Scientist: A leucine on one strand of the target has both binder helices gathered around it. The target is the preprotein translocase subunit SecB from Verrucomicrobiaceae, and the binder is a 68-residue minibinder.

Target sequence: MNLSPLQLIRYLVPEISCVANEHYDVERSSDLNDNTFKVESQIYPLESKEPKKYTAWSVELDLCQLPDESANIPYQFKVKIVGLFRCSKKKADLTPEVFVRTNGSSILYGIARETLRSITSVGPWGDMLLPTISFYKEPAADKPLIPKKSRERKEKK

Starting binder: DDDDDDDDEEEELDEQWREIVRKHLEKFLKKYRENGGKFDAKNAQNSLSQLRKMMAILGIDLSEIEAQ

This is the structural model for those sequences.
Amino acid sequence: MNLSPLQLIRYLVPEISCVANEHYDVERSSDLNDNTFKVESQIYPLESKEPKKYTAWSVELDLCQLPDESANIPYQFKVKIVGLFRCSKKKADLTPEVFVRTNGSSILYGIARETLRSITSVGPWGDMLLPTISFYKEPAADKPLIPKKSRERKEKK
Amino acid sequence: DDDDDDDDEEEELDEQWREIVRKHLEKFLKKYRENGGKFDAKNAQNSLSQLRKMMAILGIDLSEIEAQ
Repeated sequence: MNLSPLQLIRYLVPEISCVANEHYDVERSSDLNDNTFKVESQIYPLESKEPKKYTAWSVELDLCQLPDESANIPYQFKVKIVGLFRCSKKKADLTPEVFVRTNGSSILYGIARETLRSITSVGPWGDMLLPTISFYKEPAADKPLIPKKSRERKEKK
Repeated sequence: DDDDDDDDEEEELDEQWREIVRKHLEKFLKKYRENGGKFDAKNAQNSLSQLRKMMAILGIDLSEIEAQ
């Protein structure tokens, strides 16, 4: 058994809602629509008091299916999952951010998918199993990187 | 002393986790207050469950939230 350099340590589902579409037509197929089905992921490096053999990261995944009458979707939903990850420093030739974003997001998505399947299993239209999604992004071409999250304090007073 | 990394590592992870949870509890409470102190009626039980879970992780109760 070879353990992954990326380990999920803890996670929480701070927000979850799922509502059956009362107008769902069982005689029609459902279509995913990129305009109403949204998947977003954000990663945040966590500072350490002392140098460690690993880096720590927070990964936030947001899933949302808005109401969409044209798509005949069976459920509207919103899920936010937050995970604390540890990433080993052994791979000097990999960018930790790309690795964490890709694999961390995929891990949390799997949790969200099963969470929704379980909730919908008692719903009027039955189990909903979300499709598999790739979180891999091609590096470099035009990283629209906003400079990843400026570390600036919010002026809260 | 130099090999107690496991203990220090666990404590730091717990602190980091609590900070993450506190961030999301504050977001939850902000939405709750903006909604007039009401949960979404369609998902009230889920909302209360999430609130209780975050409070338990942080070791706080409702009176501490009101003092914030």

Colleague: That is the target's Leu12. All structures and effects on binding here are computed from a model of the interface, and none is measured.

Scientist: What do H24R and N43D do together? The binder's His24 lies against target Pro14 and Val82 and hydrogen-bonds to Glu60, while its loop residue Asn43 touches target Ser17.

Colleague: The pair is predicted to be deleterious, and the start remains the parent, the best design so far. No reliable pose emerges. Arginine may fit poorly where a compact ring sat, but either replacement could be responsible.

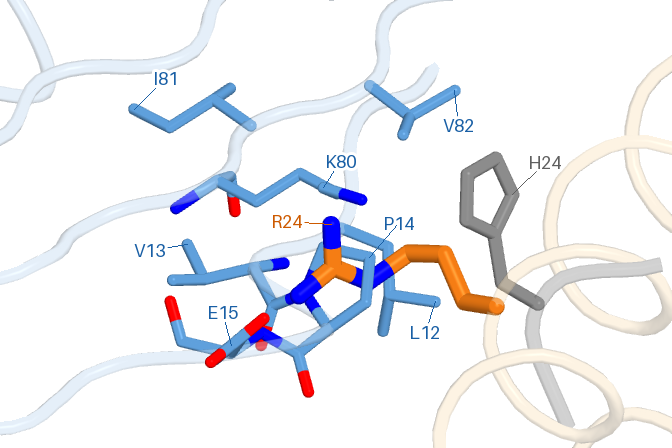
H24R is laid onto the parent's pose near target Pro14 and Val82, with the old side chain gray, the new one orange and target residues blue. The close-ups each come from a single predicted structure, whose polar contacts are dashed; the description keeps to bonds found in a majority of the models.

Scientist: And M54D? Met54, on the binder's second helix, rests on target Leu12.

Colleague: Predicted affinity falls sharply, and the binder's placement becomes uncertain. A carboxylate beside leucine probably sheds water without gaining a polar partner, and aspartate also suits helices poorly.

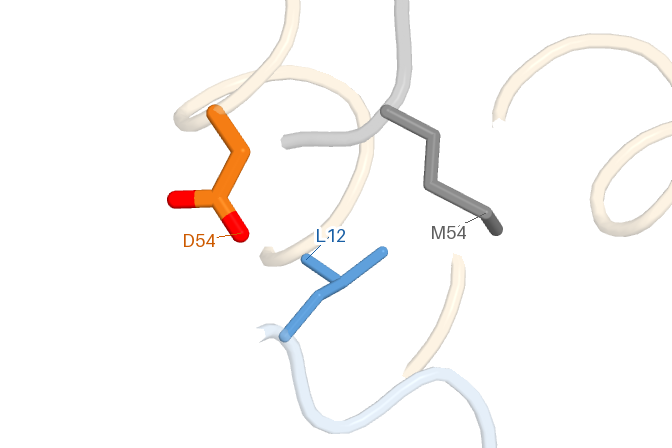
M54D is overlaid on the parent's pose beside target Leu12.

Scientist: What about K23L with H24R? Binder Lys23 forms a salt bridge with target Glu60, the same residue His24 hydrogen-bonds to.

Colleague: That design comes out far behind in the prediction, again without a dependable pose. Disturbing both partners of Glu60 may be costly. Both losing designs with Arg24 cast suspicion on it, though neither isolates it.

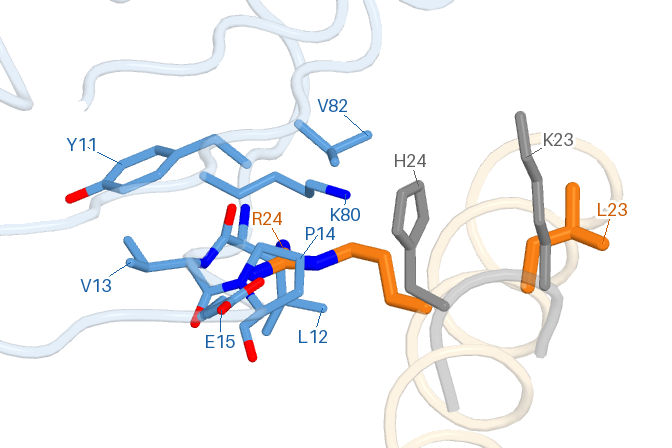
K23L and H24R are superimposed on the parent's pose near target Pro14, Lys80 and Val82.

Scientist: Take K31E with I57V. Binder Lys31 pairs with target Glu15 but also sits near the positive Lys78, and binder Ile57 only grazes target Leu12.

Colleague: The combination is predicted to be neutral, so the parent stays. Glu31 now faces a like charge in Glu15, and Val57 has no lasting contact. Elsewhere, binder Asn46 settles on target Ile16 and binder Gln50 hydrogen-bonds to the backbone of target Val13. Either these compensate or the salt bridge is worth little.

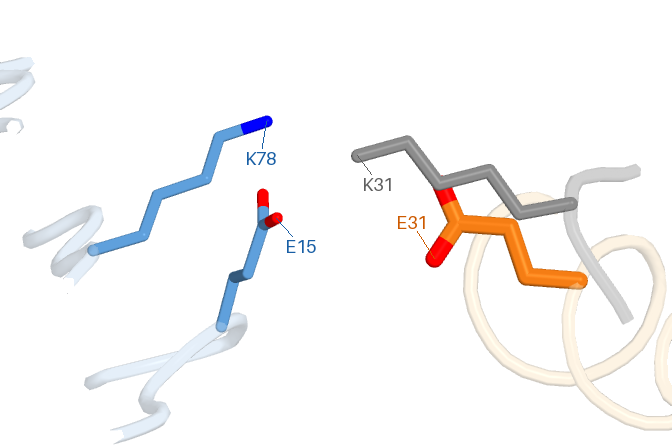
K31E is shown with target Glu15 and Lys78.

Scientist: How about N46L and K53Q, both on the second helix? Asn46 just brushes target Ile16, and Lys53 lies against target Leu12.

Colleague: This design ranks higher in the prediction and becomes the parent. Leu46 packs against target Ile16 and Ile119, while Gln53 keeps the Leu12 contact. Binder Asn43 gains a hydrogen bond to the backbone of target Cys18, although the bridge from Lys23 to Glu60 disappears. Leucine covering two isoleucines is a plausible explanation, but the replacements share the credit.

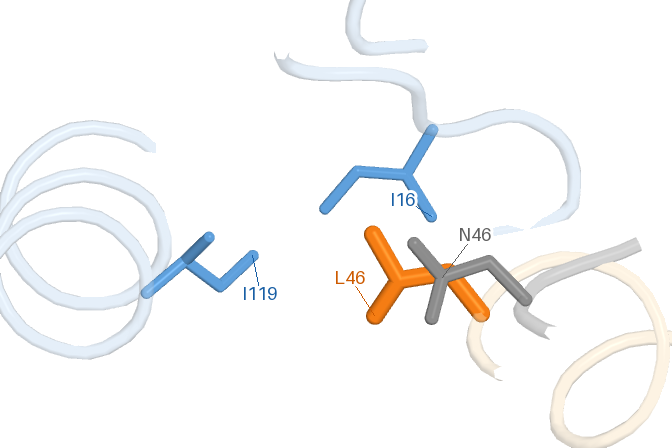
N46L is shown with target Ile16 and Ile119.

Scientist: What happens with Q50V? In this parent, the binder's Gln50 touches target Val13 and Ile16.

Colleague: There is a large predicted gain, and Val50 joins Leu46 and Gln53 in the new parent. The valine sits on target Pro14, and the binder's Leu46 now also reaches target Ser17. A compact nonpolar side chain probably suits the proline ring and avoids burying an amide.

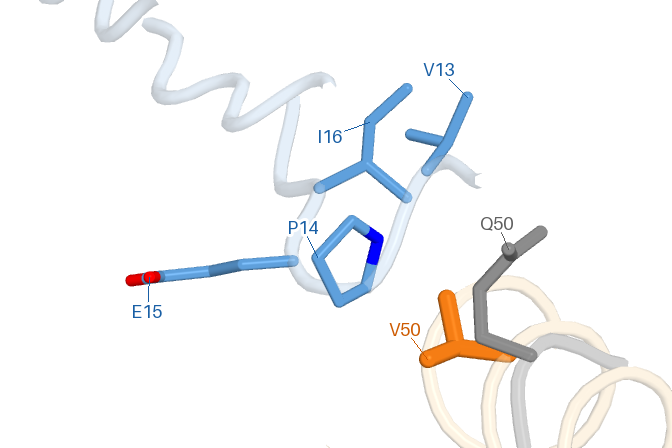
Q50V is shown beside target Val13, Pro14, Glu15 and Ile16.

Scientist: And W17E? Trp17, on the binder's first helix, spreads over target Arg10, Tyr11, Leu12 and Leu84.

Colleague: Predicted affinity falls, so the tryptophan stays. Glu17 still touches Leu84 and forms a salt bridge with target Arg86, but it leaves the rest uncovered. The binder's Glu12 also loses its hydrogen bonds to target Ser48 and Lys49. The new charge pair apparently cannot make up for a broad ring.

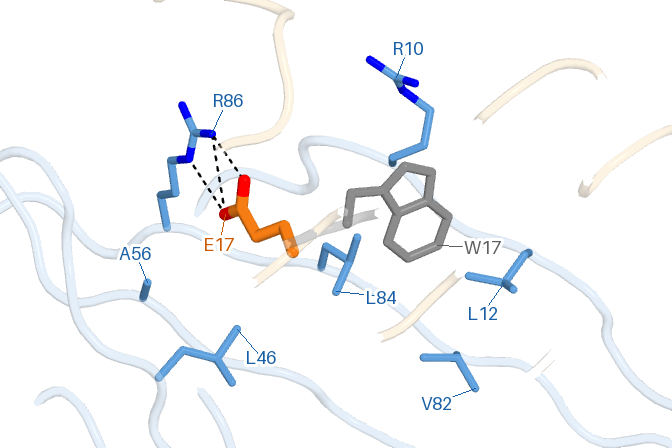
W17E is shown among target Arg10, Leu12, Leu84 and Arg86.

Scientist: What of K31D with L46T? Binder Lys31 bridges to target Glu15, and binder Leu46 contacts target Ile16, Ser17 and Ile119.

Colleague: Together they are predicted to be strongly deleterious. Asp31 has no stable partner, and Thr46 reaches only Ile16. Since an acid at 31 was tolerated in an earlier design, I suspect the shorter, more polar threonine, though the pairing leaves that unproven.

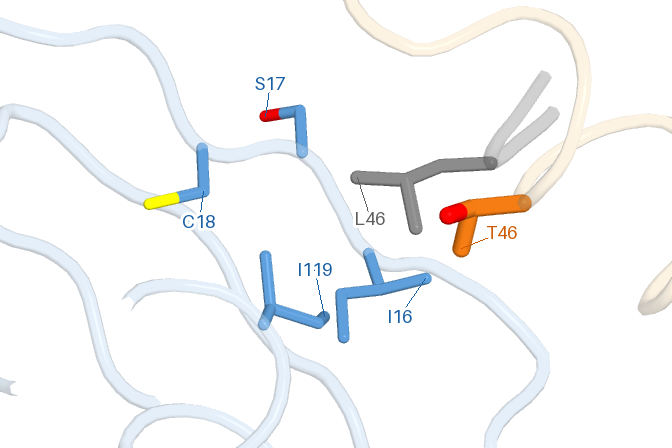
L46T is shown with target Ile16, Ser17, Cys18 and Ile119.

Scientist: Suppose the replacements are E26N and K31R. Binder Glu26 has no persistent target contact, and Lys31 has its bridge to Glu15.

Colleague: The predicted ranking hardly moves, and neither is kept. Asn26 stays off the target, while Arg31 preserves the bridge and also lies against Glu15. Arginine seems to do the lysine's job.

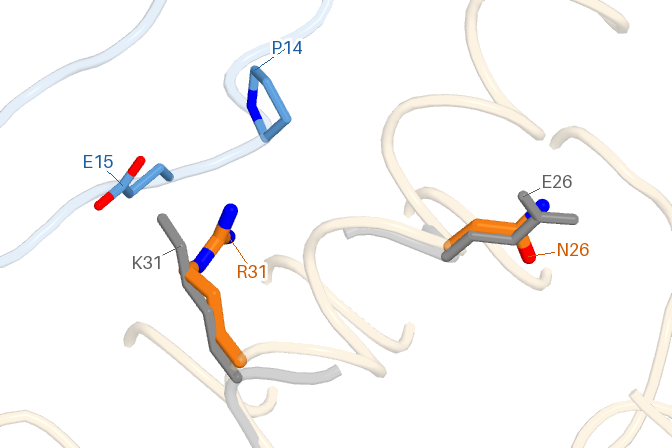
K31R and E26N are shown with target Pro14 and Glu15.

Scientist: What about W17F, where the binder's tryptophan covers target Arg10, Tyr11, Leu12 and Leu84?

Colleague: It is predicted to be neutral, leaving the parent in place. Phenylalanine covers the same residues, which suggests that an aromatic face matters more than the indole's extra size or its nitrogen.

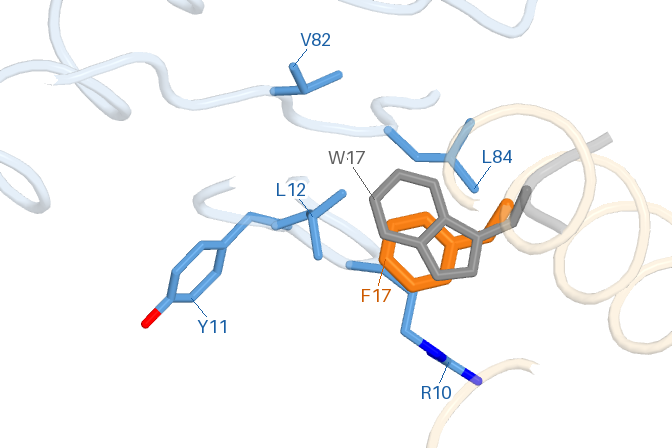
W17F is shown against target Arg10, Tyr11, Leu12 and Leu84.

Scientist: And D7V? Asp7 lies in the binder's acidic opening stretch and makes no regular contact with the target.

Colleague: Predicted affinity holds level, and the replacement is dropped. Val7 finds no partner either, so its nonpolar surface presumably has nothing to cover.

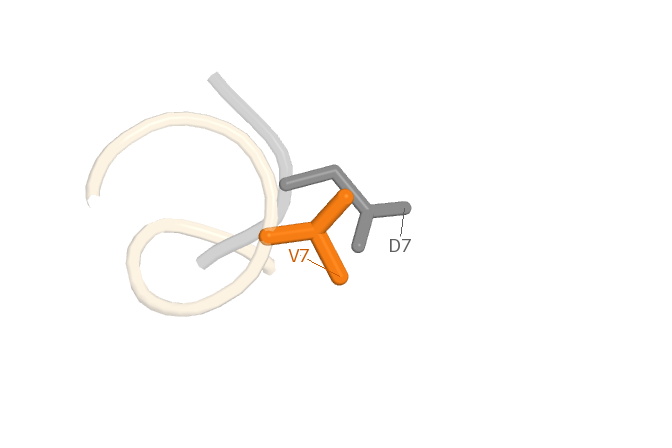
D7V is shown with no target residue near enough to draw.

Scientist: How does W17F fare alongside A56S? Trp17 sits on the patch around target Leu12, while binder Ala56 stays clear of the target.

Colleague: This design ties with the parent in the prediction and does not displace it. Phe17 again keeps the ring contacts, and Ser56 remains unengaged. The binder's His24 picks up a contact with Leu12, to no evident benefit.

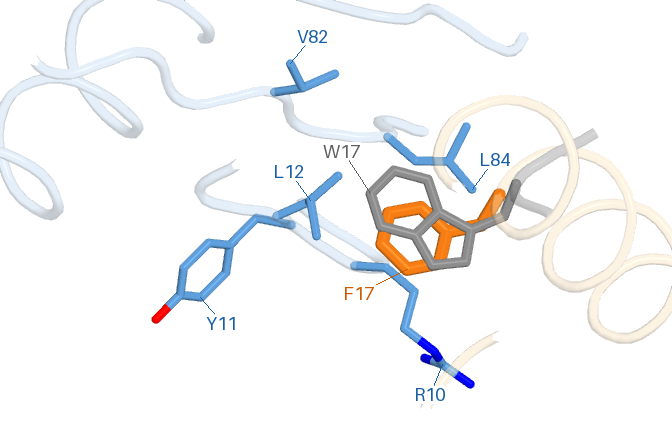
W17F is shown with target Arg10, Tyr11, Leu12, Val82 and Leu84.

Scientist: Consider W17N with V21Y. Binder Val21 touches target Leu12, one helical turn from where Trp17 covers it.

Colleague: The result is a heavy predicted loss, with no trustworthy pose. Asparagine removes the aromatic face, and tyrosine may crowd a space that fits valine. The two effects cannot be separated.

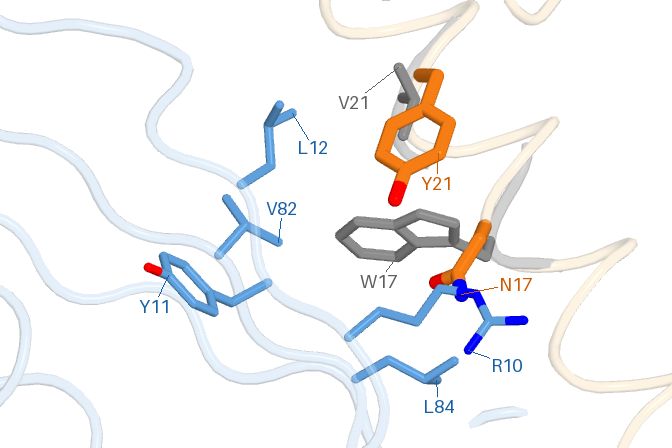
W17N and V21Y are placed on the parent's pose near target Arg10, Tyr11, Leu12 and Leu84.

Scientist: What does K31R do alone, given the binder lysine's position between target Glu15 and Lys78?

Colleague: It comes out neither ahead nor behind in the prediction, so lysine stays. Arg31 keeps the salt bridge and no longer sits close to Lys78, but that relief appears to count for little.

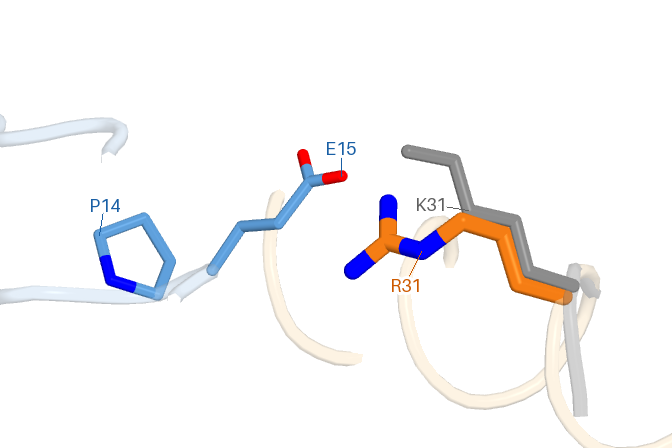
K31R is shown beside target Pro14 and Glu15.

Scientist: And E19Q? Glu19, on the binder's first helix, has no consistent partner on the target.

Colleague: Predicted binding is essentially unchanged, and the parent stands. Gln19 makes no lasting contact either. The hydrogen bond from binder Glu12 to target Ser48 drops out, so that bond alone seems dispensable.

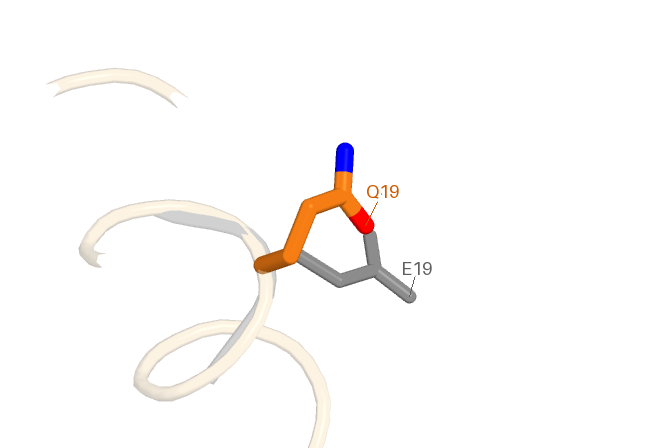
E19Q is shown without any target residue in drawing range.

Scientist: What about E12T with V50E? The binder's Glu12 hydrogen-bonds to target Ser48 and the backbone of Lys49, and its Val50 rests on target Pro14.

Colleague: That design ranks far lower in the prediction and is set aside. Thr12 touches Lys49 but loses the hydrogen bonds. Glu50 contacts target Pro14, Glu15 and Ile16 and hydrogen-bonds to the Ile16 backbone, so touching more is no guarantee of a better design. Burying a charge next to Glu15 may be costly, though E12T could contribute too.

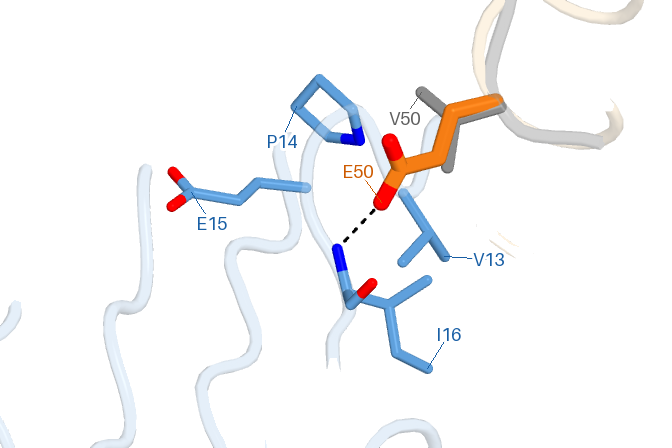
V50E is shown with target Val13, Pro14, Glu15 and Ile16.

Scientist: Which design is best overall?

Colleague: The one carrying N46L, Q50V and K53Q, which ranks far above the start and has a confidently predicted interface.

Its sequence is: DDDDDDDDEEEELDEQWREIVRKHLEKFLKKYRENGGKFDAKNAQLSLSVLRQMMAILGIDLSEIEAQ

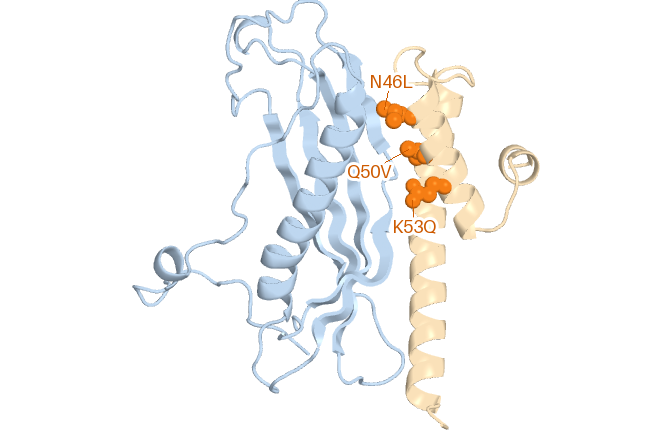
The final complex has the target in pale blue, the binder in pale orange and the side chains that differ from the start as orange spheres.

Scientist: So what does this target want from a binder?

Colleague: The predictions favor nonpolar cover along the target's stretch from Arg10 to Ile16. That means tryptophan or phenylalanine at binder position 17, with Val21 and Met54 around target Leu12, and a compact valine at 50 on target Pro14. Leucine at 46, reaching target Ile16 and Ile119, is favored as well, though it is never changed alone.

The best design also has Gln53 beside target Leu12, His24 bonded to target Glu60, and Glu12 bonded to the target loop at Ser48 and Lys49. Position 31 accepts lysine or arginine, and the replacements at 7, 19, 26 and 56 make little predicted difference. The predictions argue against acids at 17 and 54 and, less certainly, against glutamate at 50, threonine at 46, arginine at 24 and a bulky ring at 21.